This site on a tetratricopeptide repeat-containing protein from Prevotella communis poses a mixed chemical problem. Its helices offer aromatic and aliphatic side chains, while its loops present charges of both signs and exposed backbone. A binder has to cover the greasy surface without leaving polar groups stranded. Every structure and every effect described here comes from a computed model of the complex, not from measurement.

Target sequence: MASIYYIDRIGKYQLACQCAEYAYNMEPDDDLNVYTYACSLYYVGRLDESLSLFLKISSKDINAIAYGEHGEGILYAKALINDSIYMMGVICQDKHQYNEAKEHFMKHLANRRRGQFSDFTKKQVMSHITSITKK

Starting binder: MSEEEKEARLRVLRRAREILLEAKRELEELAARAPNPVKARFESVGTVNNAIDDVDEAIDRVKA

This is the structural model for those sequences.
Amino acid sequence: MASIYYIDRIGKYQLACQCAEYAYNMEPDDDLNVYTYACSLYYVGRLDESLSLFLKISSKDINAIAYGEHGEGILYAKALINDSIYMMGVICQDKHQYNEAKEHFMKHLANRRRGQFSDFTKKQVMSHITSITKK
Amino acid sequence: MSEEEKEARLRVLRRAREILLEAKRELEELAARAPNPVKARFESVGTVNNAIDDVDEAIDRVKA
Repeated sequence: MASIYYIDRIGKYQLACQCAEYAYNMEPDDDLNVYTYACSLYYVGRLDESLSLFLKISSKDINAIAYGEHGEGILYAKALINDSIYMMGVICQDKHQYNEAKEHFMKHLANRRRGQFSDFTKKQVMSHITSITKK
Repeated sequence: MSEEEKEARLRVLRRAREILLEAKRELEELAARAPNPVKARFESVGTVNNAIDDVDEAIDRVKA
């Protein structure tokens, strides 16, 4: 049962990654497509490709994300950038690059402002930092 | 503050946190089916995460 569930889960991640790749290739300037593809790459274990795309988002001019062709405003853009920084931390942690991972998590927390959105609680981010520090 | 009062306040805050986590789970499922799932997730789950952060800060203050 667990073995069958695991195989099904891996297949779903690969299919999701194929769909995200297609959307990204069709509209690579849509930052949602970049973010979604970067996430899917992480889940299928293609860490360097994922990291490269999250870095691309996190380095972008926030106004280009917020007010570009596919922009949804400043709060969305800030969330996309800052959760990309969080994901860079996760990827670096998975690669055992602990100093870099900690820097990304701390930058994510430093960028958090009242009213901003994140898919992650501050305690989730702090738990990553605590885990790294206890090593 | 008495130890009994402290524990009573923590009980309420921990229950509030549990309720917020339940709402978060349901919003994650709804957001996944939205036309723009990432945006829907940031608006709904993100708002709940801000509330969870506020509850966690309150818990920390009571424990201090």

The binder is a 64-residue minibinder that initially meets the target through its second helix. Each mutant is built on the best design so far and compared with it. Swaps are always in the binder, and are dropped unless noted.

## Mutant 1: Arg41Lys and Glu57Trp

Arg41 packs against the target's Asp119 and forms a salt bridge with it, while Glu57 only grazes the target's Lys122. The mutant underperforms badly in silico, with no reliable binding pose. Lysine keeps the charge but may not reproduce arginine's broad grip on a carboxylate. The bulky tryptophan could equally be responsible.

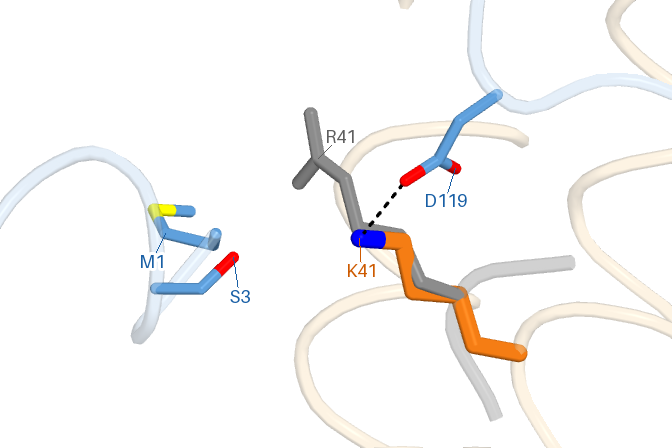
Arg41Lys near the target's Asp119, with the old side chain gray, the new one orange and target residues blue. Throughout, dashed lines are the polar contacts of just the one model drawn; the text counts only contacts that most of the models share.

## Mutant 2: Phe42Tyr and Val45Ile

Phe42 sits against the target's Tyr76, Ala79, Leu80 and Asp83, and Val45 brushes its Asp119. Predicted affinity decreases. Tyr42 hydrogen-bonds to Asp83 and reaches the target's Phe117 and Ser118, but leaves Tyr76 and Leu80. Ile45 remains peripheral, and the binder's Val38 loses the target's Tyr35. The new hydrogen bond may not repay the lost packing, though neither swap is tested alone.

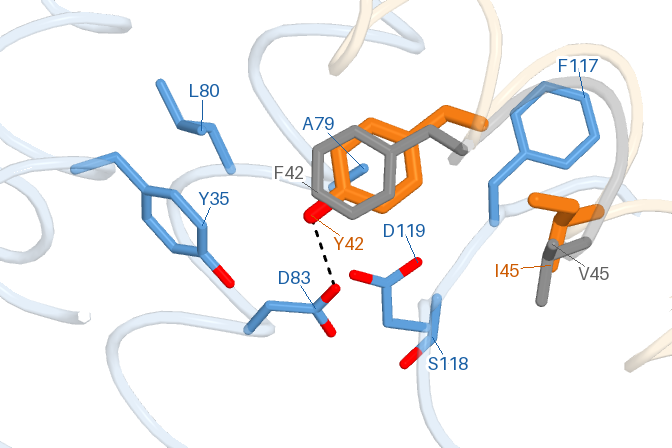
Phe42Tyr and Val45Ile with the target's Ala79, Leu80, Asp83, Phe117 and Asp119.

## Mutant 3: Asn49Phe and Asp53Asn

Asn49 hydrogen-bonds to the target backbone at Ser118 and Asp119 and rests on Thr121. Asp53 forms a salt bridge with the target's Arg112, packs on Thr121 and Lys122, and hydrogen-bonds to the Lys122 backbone. The pair is predicted to be severely damaging, and no credible pose emerges. Phenylalanine cannot replace the amide's hydrogen bonds and asparagine lacks aspartate's charge, so either loss could explain it.

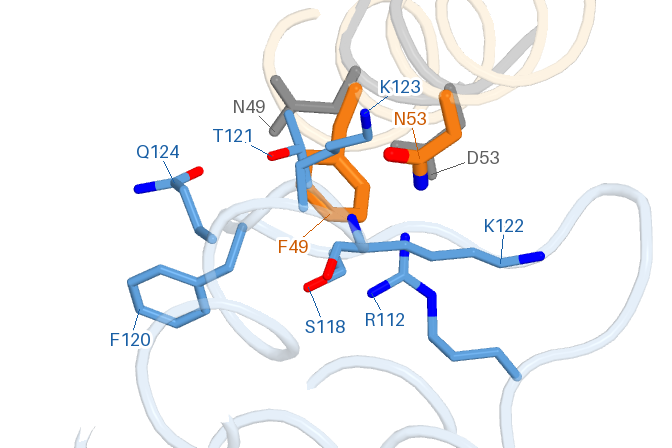
Asn49Phe and Asp53Asn laid onto the earlier pose, near the target's Arg112, Ser118, Thr121 and Lys122.

## Mutant 4: Lys39Asp and Asp53Leu

Lys39 lies against the target's Glu72 and Tyr76, pairing its charge with Glu72. Asp53 holds the target's Arg112 and the Lys122 backbone. This mutant is expected to be a much weaker binder, and the model cannot place it with confidence. Both salt bridges become impossible, and Asp39 would probably repel Glu72.

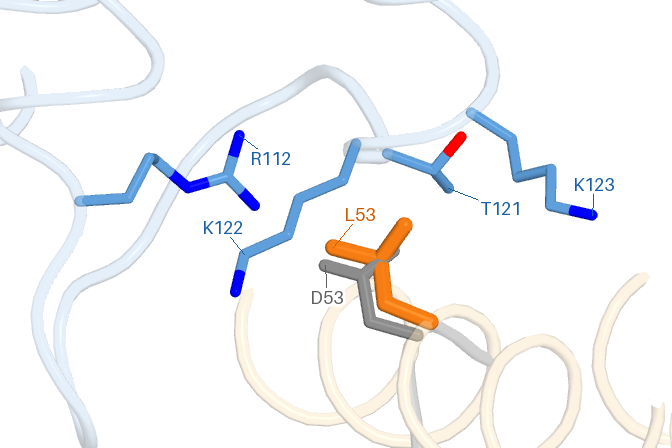
Asp53Leu laid onto the earlier pose, beside the target's Arg112, Thr121, Lys122 and Lys123.

## Mutant 5: Leu21Glu

Leu21, in the first helix, has no consistent contact with the target. The swap is predicted to be tolerated, with essentially no change. Glu21 also stays clear of the target, which probably explains why so different a side chain matters so little.

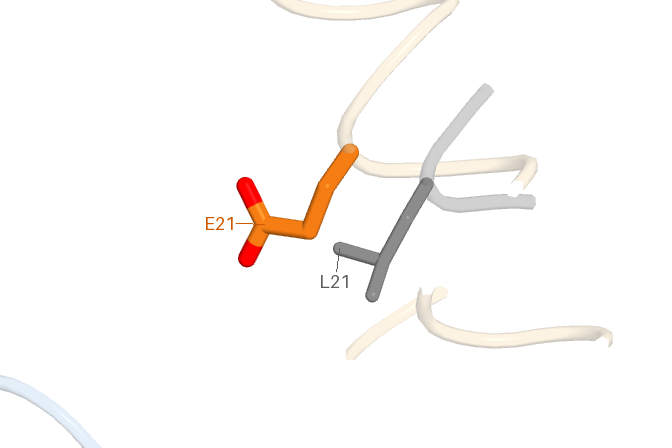
Leu21Glu, with no target residue close enough to draw.

## Mutant 6: Arg41Glu and Asn49Leu

Both original residues engage the target's Asp119, Arg41 through a salt bridge and Asn49 through the backbone. Predicted affinity decreases sharply, leaving no dependable pose. Glutamate would put like charges together, and leucine, although close to asparagine in size, has no side-chain hydrogen bonds to offer.

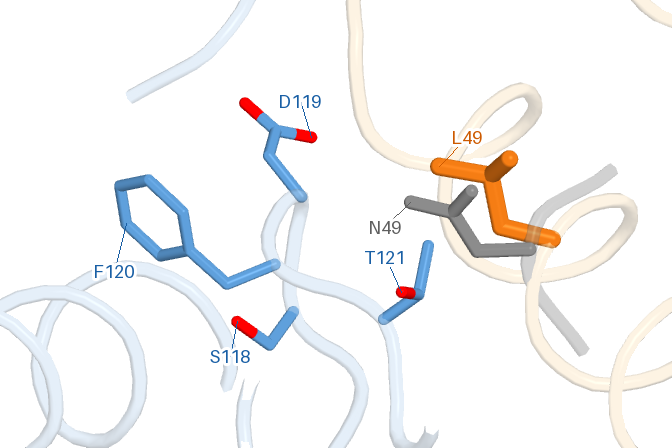
Asn49Leu beside the target's Ser118, Asp119, Phe120 and Thr121.

## Mutant 7: Ala8Arg and Ile52Phe

Ala8 is away from the interface, and Ile52 packs on the target's Thr121. In silico, the mutant performs about as well as the best design so far. Arg8 finds no partner and Phe52 only skims Thr121, suggesting that close packing here is not essential.

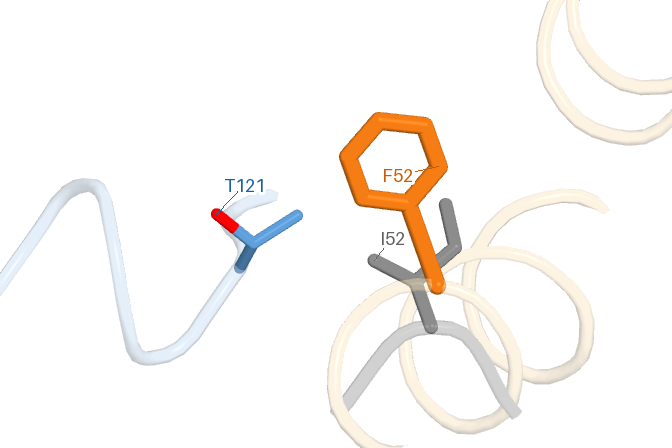
Ile52Phe next to the target's Thr121.

## Mutant 8: Thr47Ile and Asp53Ile

Thr47 lightly touches the target's Phe117, while Asp53 ties down its Arg112 and Lys122. These swaps are predicted to destabilize the complex greatly, and the pose becomes uncertain. Asparagine, leucine and isoleucine at position 53 all accompany this result. That points to a need for the carboxylate, although each comes with a second swap.

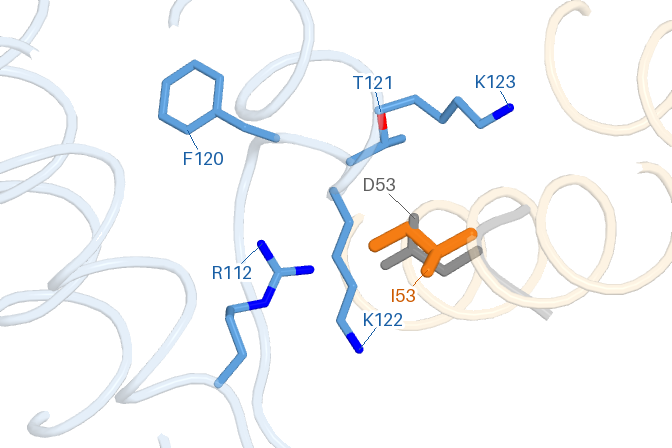
Asp53Ile laid onto the earlier pose, among the target's Arg112, Thr121, Lys122 and Lys123.

## Mutant 9: Glu43Leu and Asn49His

Glu43 makes glancing contact with the target's Phe117, and Asn49 bonds to the backbone just beyond it. The mutant falls far short in silico and has no trustworthy pose. Histidine can form hydrogen bonds, but its ring may not fit the geometry that asparagine satisfies. A contribution from Leu43 cannot be excluded.

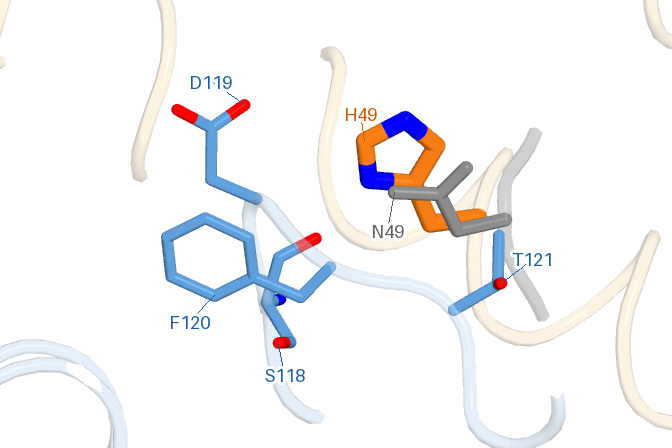
Asn49His against the target loop from Ser118 to Thr121.

## Mutant 10: Glu43Arg and Thr47Pro

Glu43 and Thr47 both sit at the fringe of the target's Phe117. A much weaker binder is expected, with no convincing placement on the target. Such light contacts hardly explain this. Proline may disrupt the helix carrying the interface, or the charge reversal may be costly.

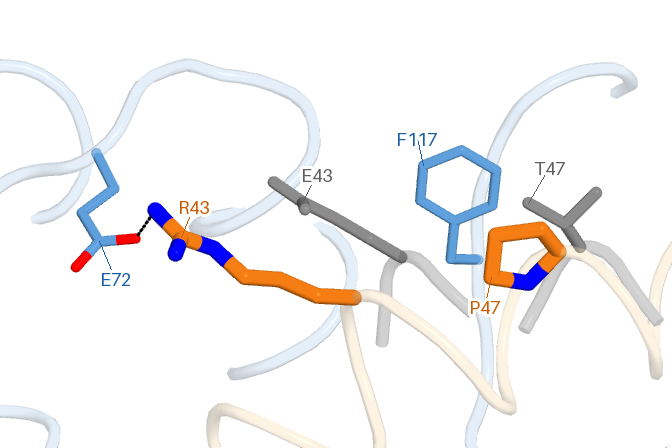
Glu43Arg and Thr47Pro near the target's Glu72 and Phe117.

## Mutant 11: Ala32Glu

The binder's Ala32, in the first helix, makes no lasting target contact. The swap is predicted to be advantageous and is carried forward. Glu32 makes no lasting contact either, so the contacts do not explain the gain.

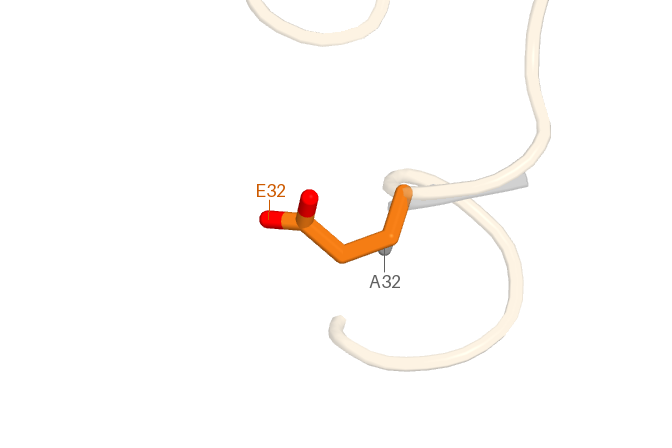
Ala32Glu, with no target residue within drawing range.

## Mutant 12: Lys6Arg and Leu21Glu

Lys6 and Leu21 are both first-helix residues without a regular partner on the target. Predicted affinity increases, and both swaps join Ala32Glu in the best design so far. Neither new side chain engages the target, leaving the cause unclear. Leu21Glu alone is neutral in mutant 5, but that background differs, so the gain cannot be assigned to Arg6.

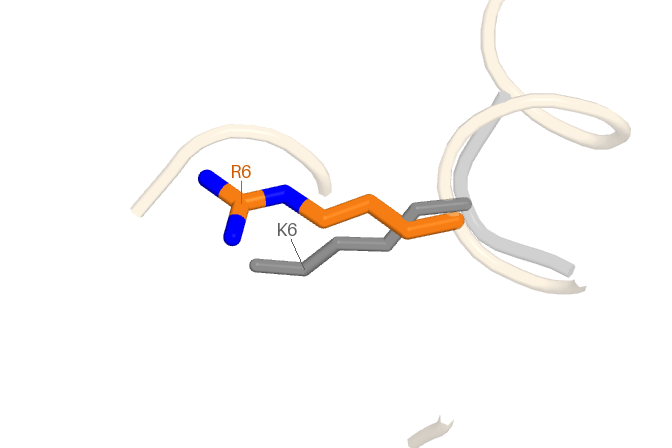
Lys6Arg, with no target residue near enough to show.

## Mutant 13: Asp56Thr

Asp56 packs against the target's Lys123. This single swap is predicted to be highly damaging, and the model no longer settles on a pose. Threonine removes a negative charge beside the lysine, and its branched side chain is less suited to a helix. Either could make this modest-looking contact so sensitive.

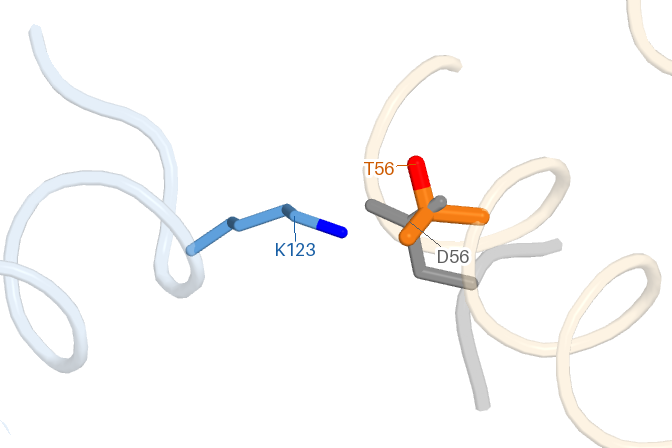
Asp56Thr beside the target's Lys123.

## Mutant 14: Glu28Arg and Lys63Arg

Neither Glu28 in the first helix nor Lys63 at the end of the second has a steady target contact. The mutant outperforms the best design so far in silico, and both swaps are kept. Arg28 forms a salt bridge with the target's Asp119, while Arg63 remains unpaired. Replacing an acid with a base near Asp119 is the likelier explanation, but the swaps are not separated.

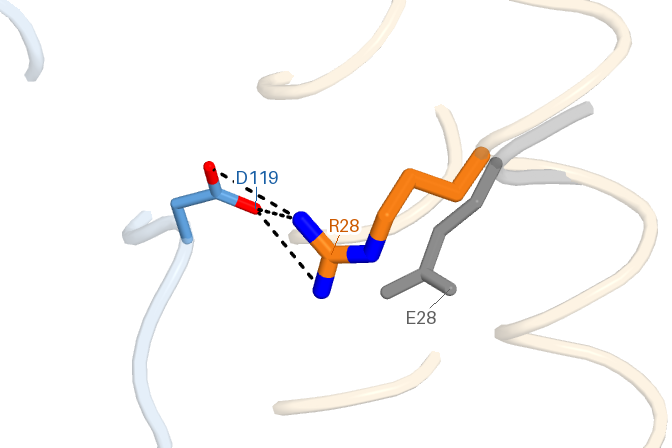
Glu28Arg with the target's Asp119.

## Mutant 15: Arg28Gln and Val38Ala

Arg28 pairs with the target's Asp119, and Val38 packs on its Leu32 and Tyr35. The changes are predicted to destabilize the complex substantially. Gln28 loses the salt bridge and Ala38 retains only Leu32. The binder's Asn36 also leaves Leu32 and gains a hydrogen bond to the target's Glu72. Lost charge pairing and thinner hydrophobic packing may both contribute.

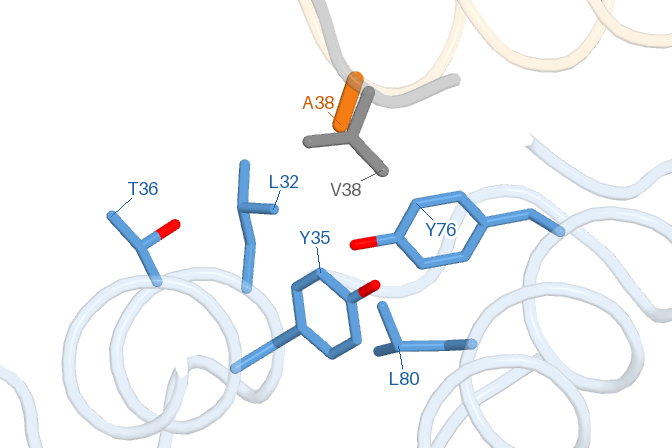
Val38Ala among the target's Leu32, Tyr35, Thr36, Tyr76 and Leu80.

## Mutant 16: Phe42Tyr and Glu43Trp

Phe42 covers the target patch around Tyr76 and Leu80, while Glu43 just reaches the target's Phe117. In silico, this mutant underperforms by a wide margin. Tyr42 again hydrogen-bonds to the target's Asp83 and reaches Phe117 and Ser118, keeping Leu80 but losing Tyr76. Trp43 packs on the target's Leu75 and Phe117. The binder's Lys39 gains a hydrogen bond to the target's His70 backbone, and its Asp54 a salt bridge with the target's Arg114.

Extra contacts evidently need not improve a prediction. Both Tyr42 mutants give up Tyr76, a plausible shared cause, though Trp43 may add its own cost.

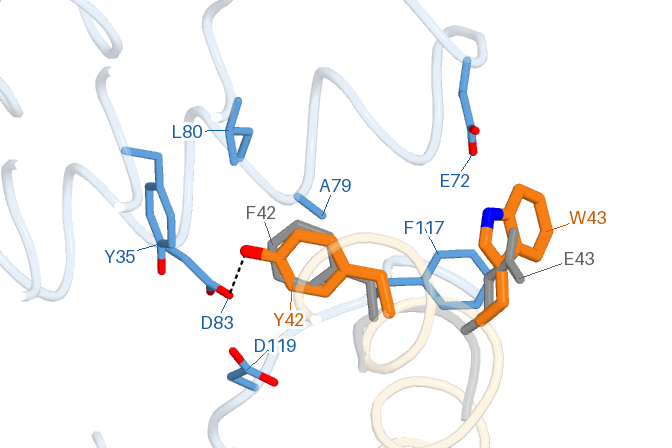
Phe42Tyr and Glu43Trp with the target's Ala79, Leu80, Asp83 and Phe117.

## The resulting design

The best design overall is mutant 14, carrying Lys6Arg, Leu21Glu, Glu28Arg, Ala32Glu and Lys63Arg. It is expected to be a far stronger binder than the start, and its interface is modelled with confidence. Of the five new residues, only Arg28 steadily contacts the target.

Final binder: MSEEEREARLRVLRRAREILEEAKRELRELAERAPNPVKARFESVGTVNNAIDDVDEAIDRVRA

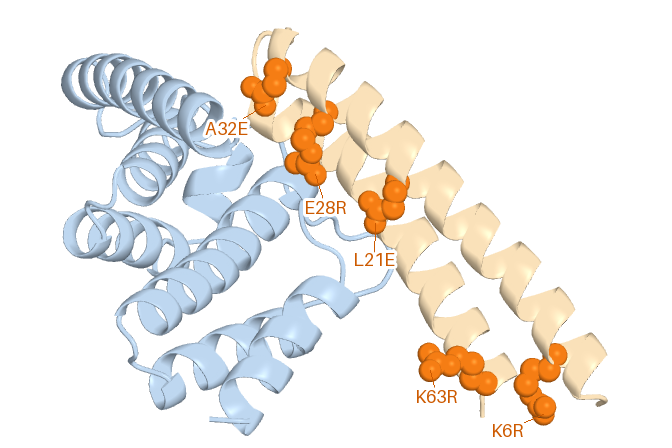
The final complex, with the target pale blue, the binder pale orange and side chains that differ from the start as orange spheres.

## What this target wants

The predictions favor hydrophobic binder residues against the target's helices: Val38 on Leu32 and Tyr35, and Phe42 on Tyr76, Ala79 and Leu80. They also favor matched charges, with the binder's Arg28 and Arg41 at the target's Asp119, Lys39 at Glu72, Asp53 at Arg112, and Asp56 beside Lys123. A small amide at binder position 49 appears to suit the exposed loop backbone. The binder's Asn50, bonded to the target's Gln116 backbone, and Asp60, paired with its Lys123, persist but are untested.

The models argue against hydrophobic replacements at 49 and 53, reversed charges at 39 and 41, tyrosine at 42, threonine at 56 and proline within the binding helix. Of these, only the warning at 56 rests on a single swap. Position 52 looks more forgiving, and the first helix is worth exploring, even where contacts cannot explain its predicted gains.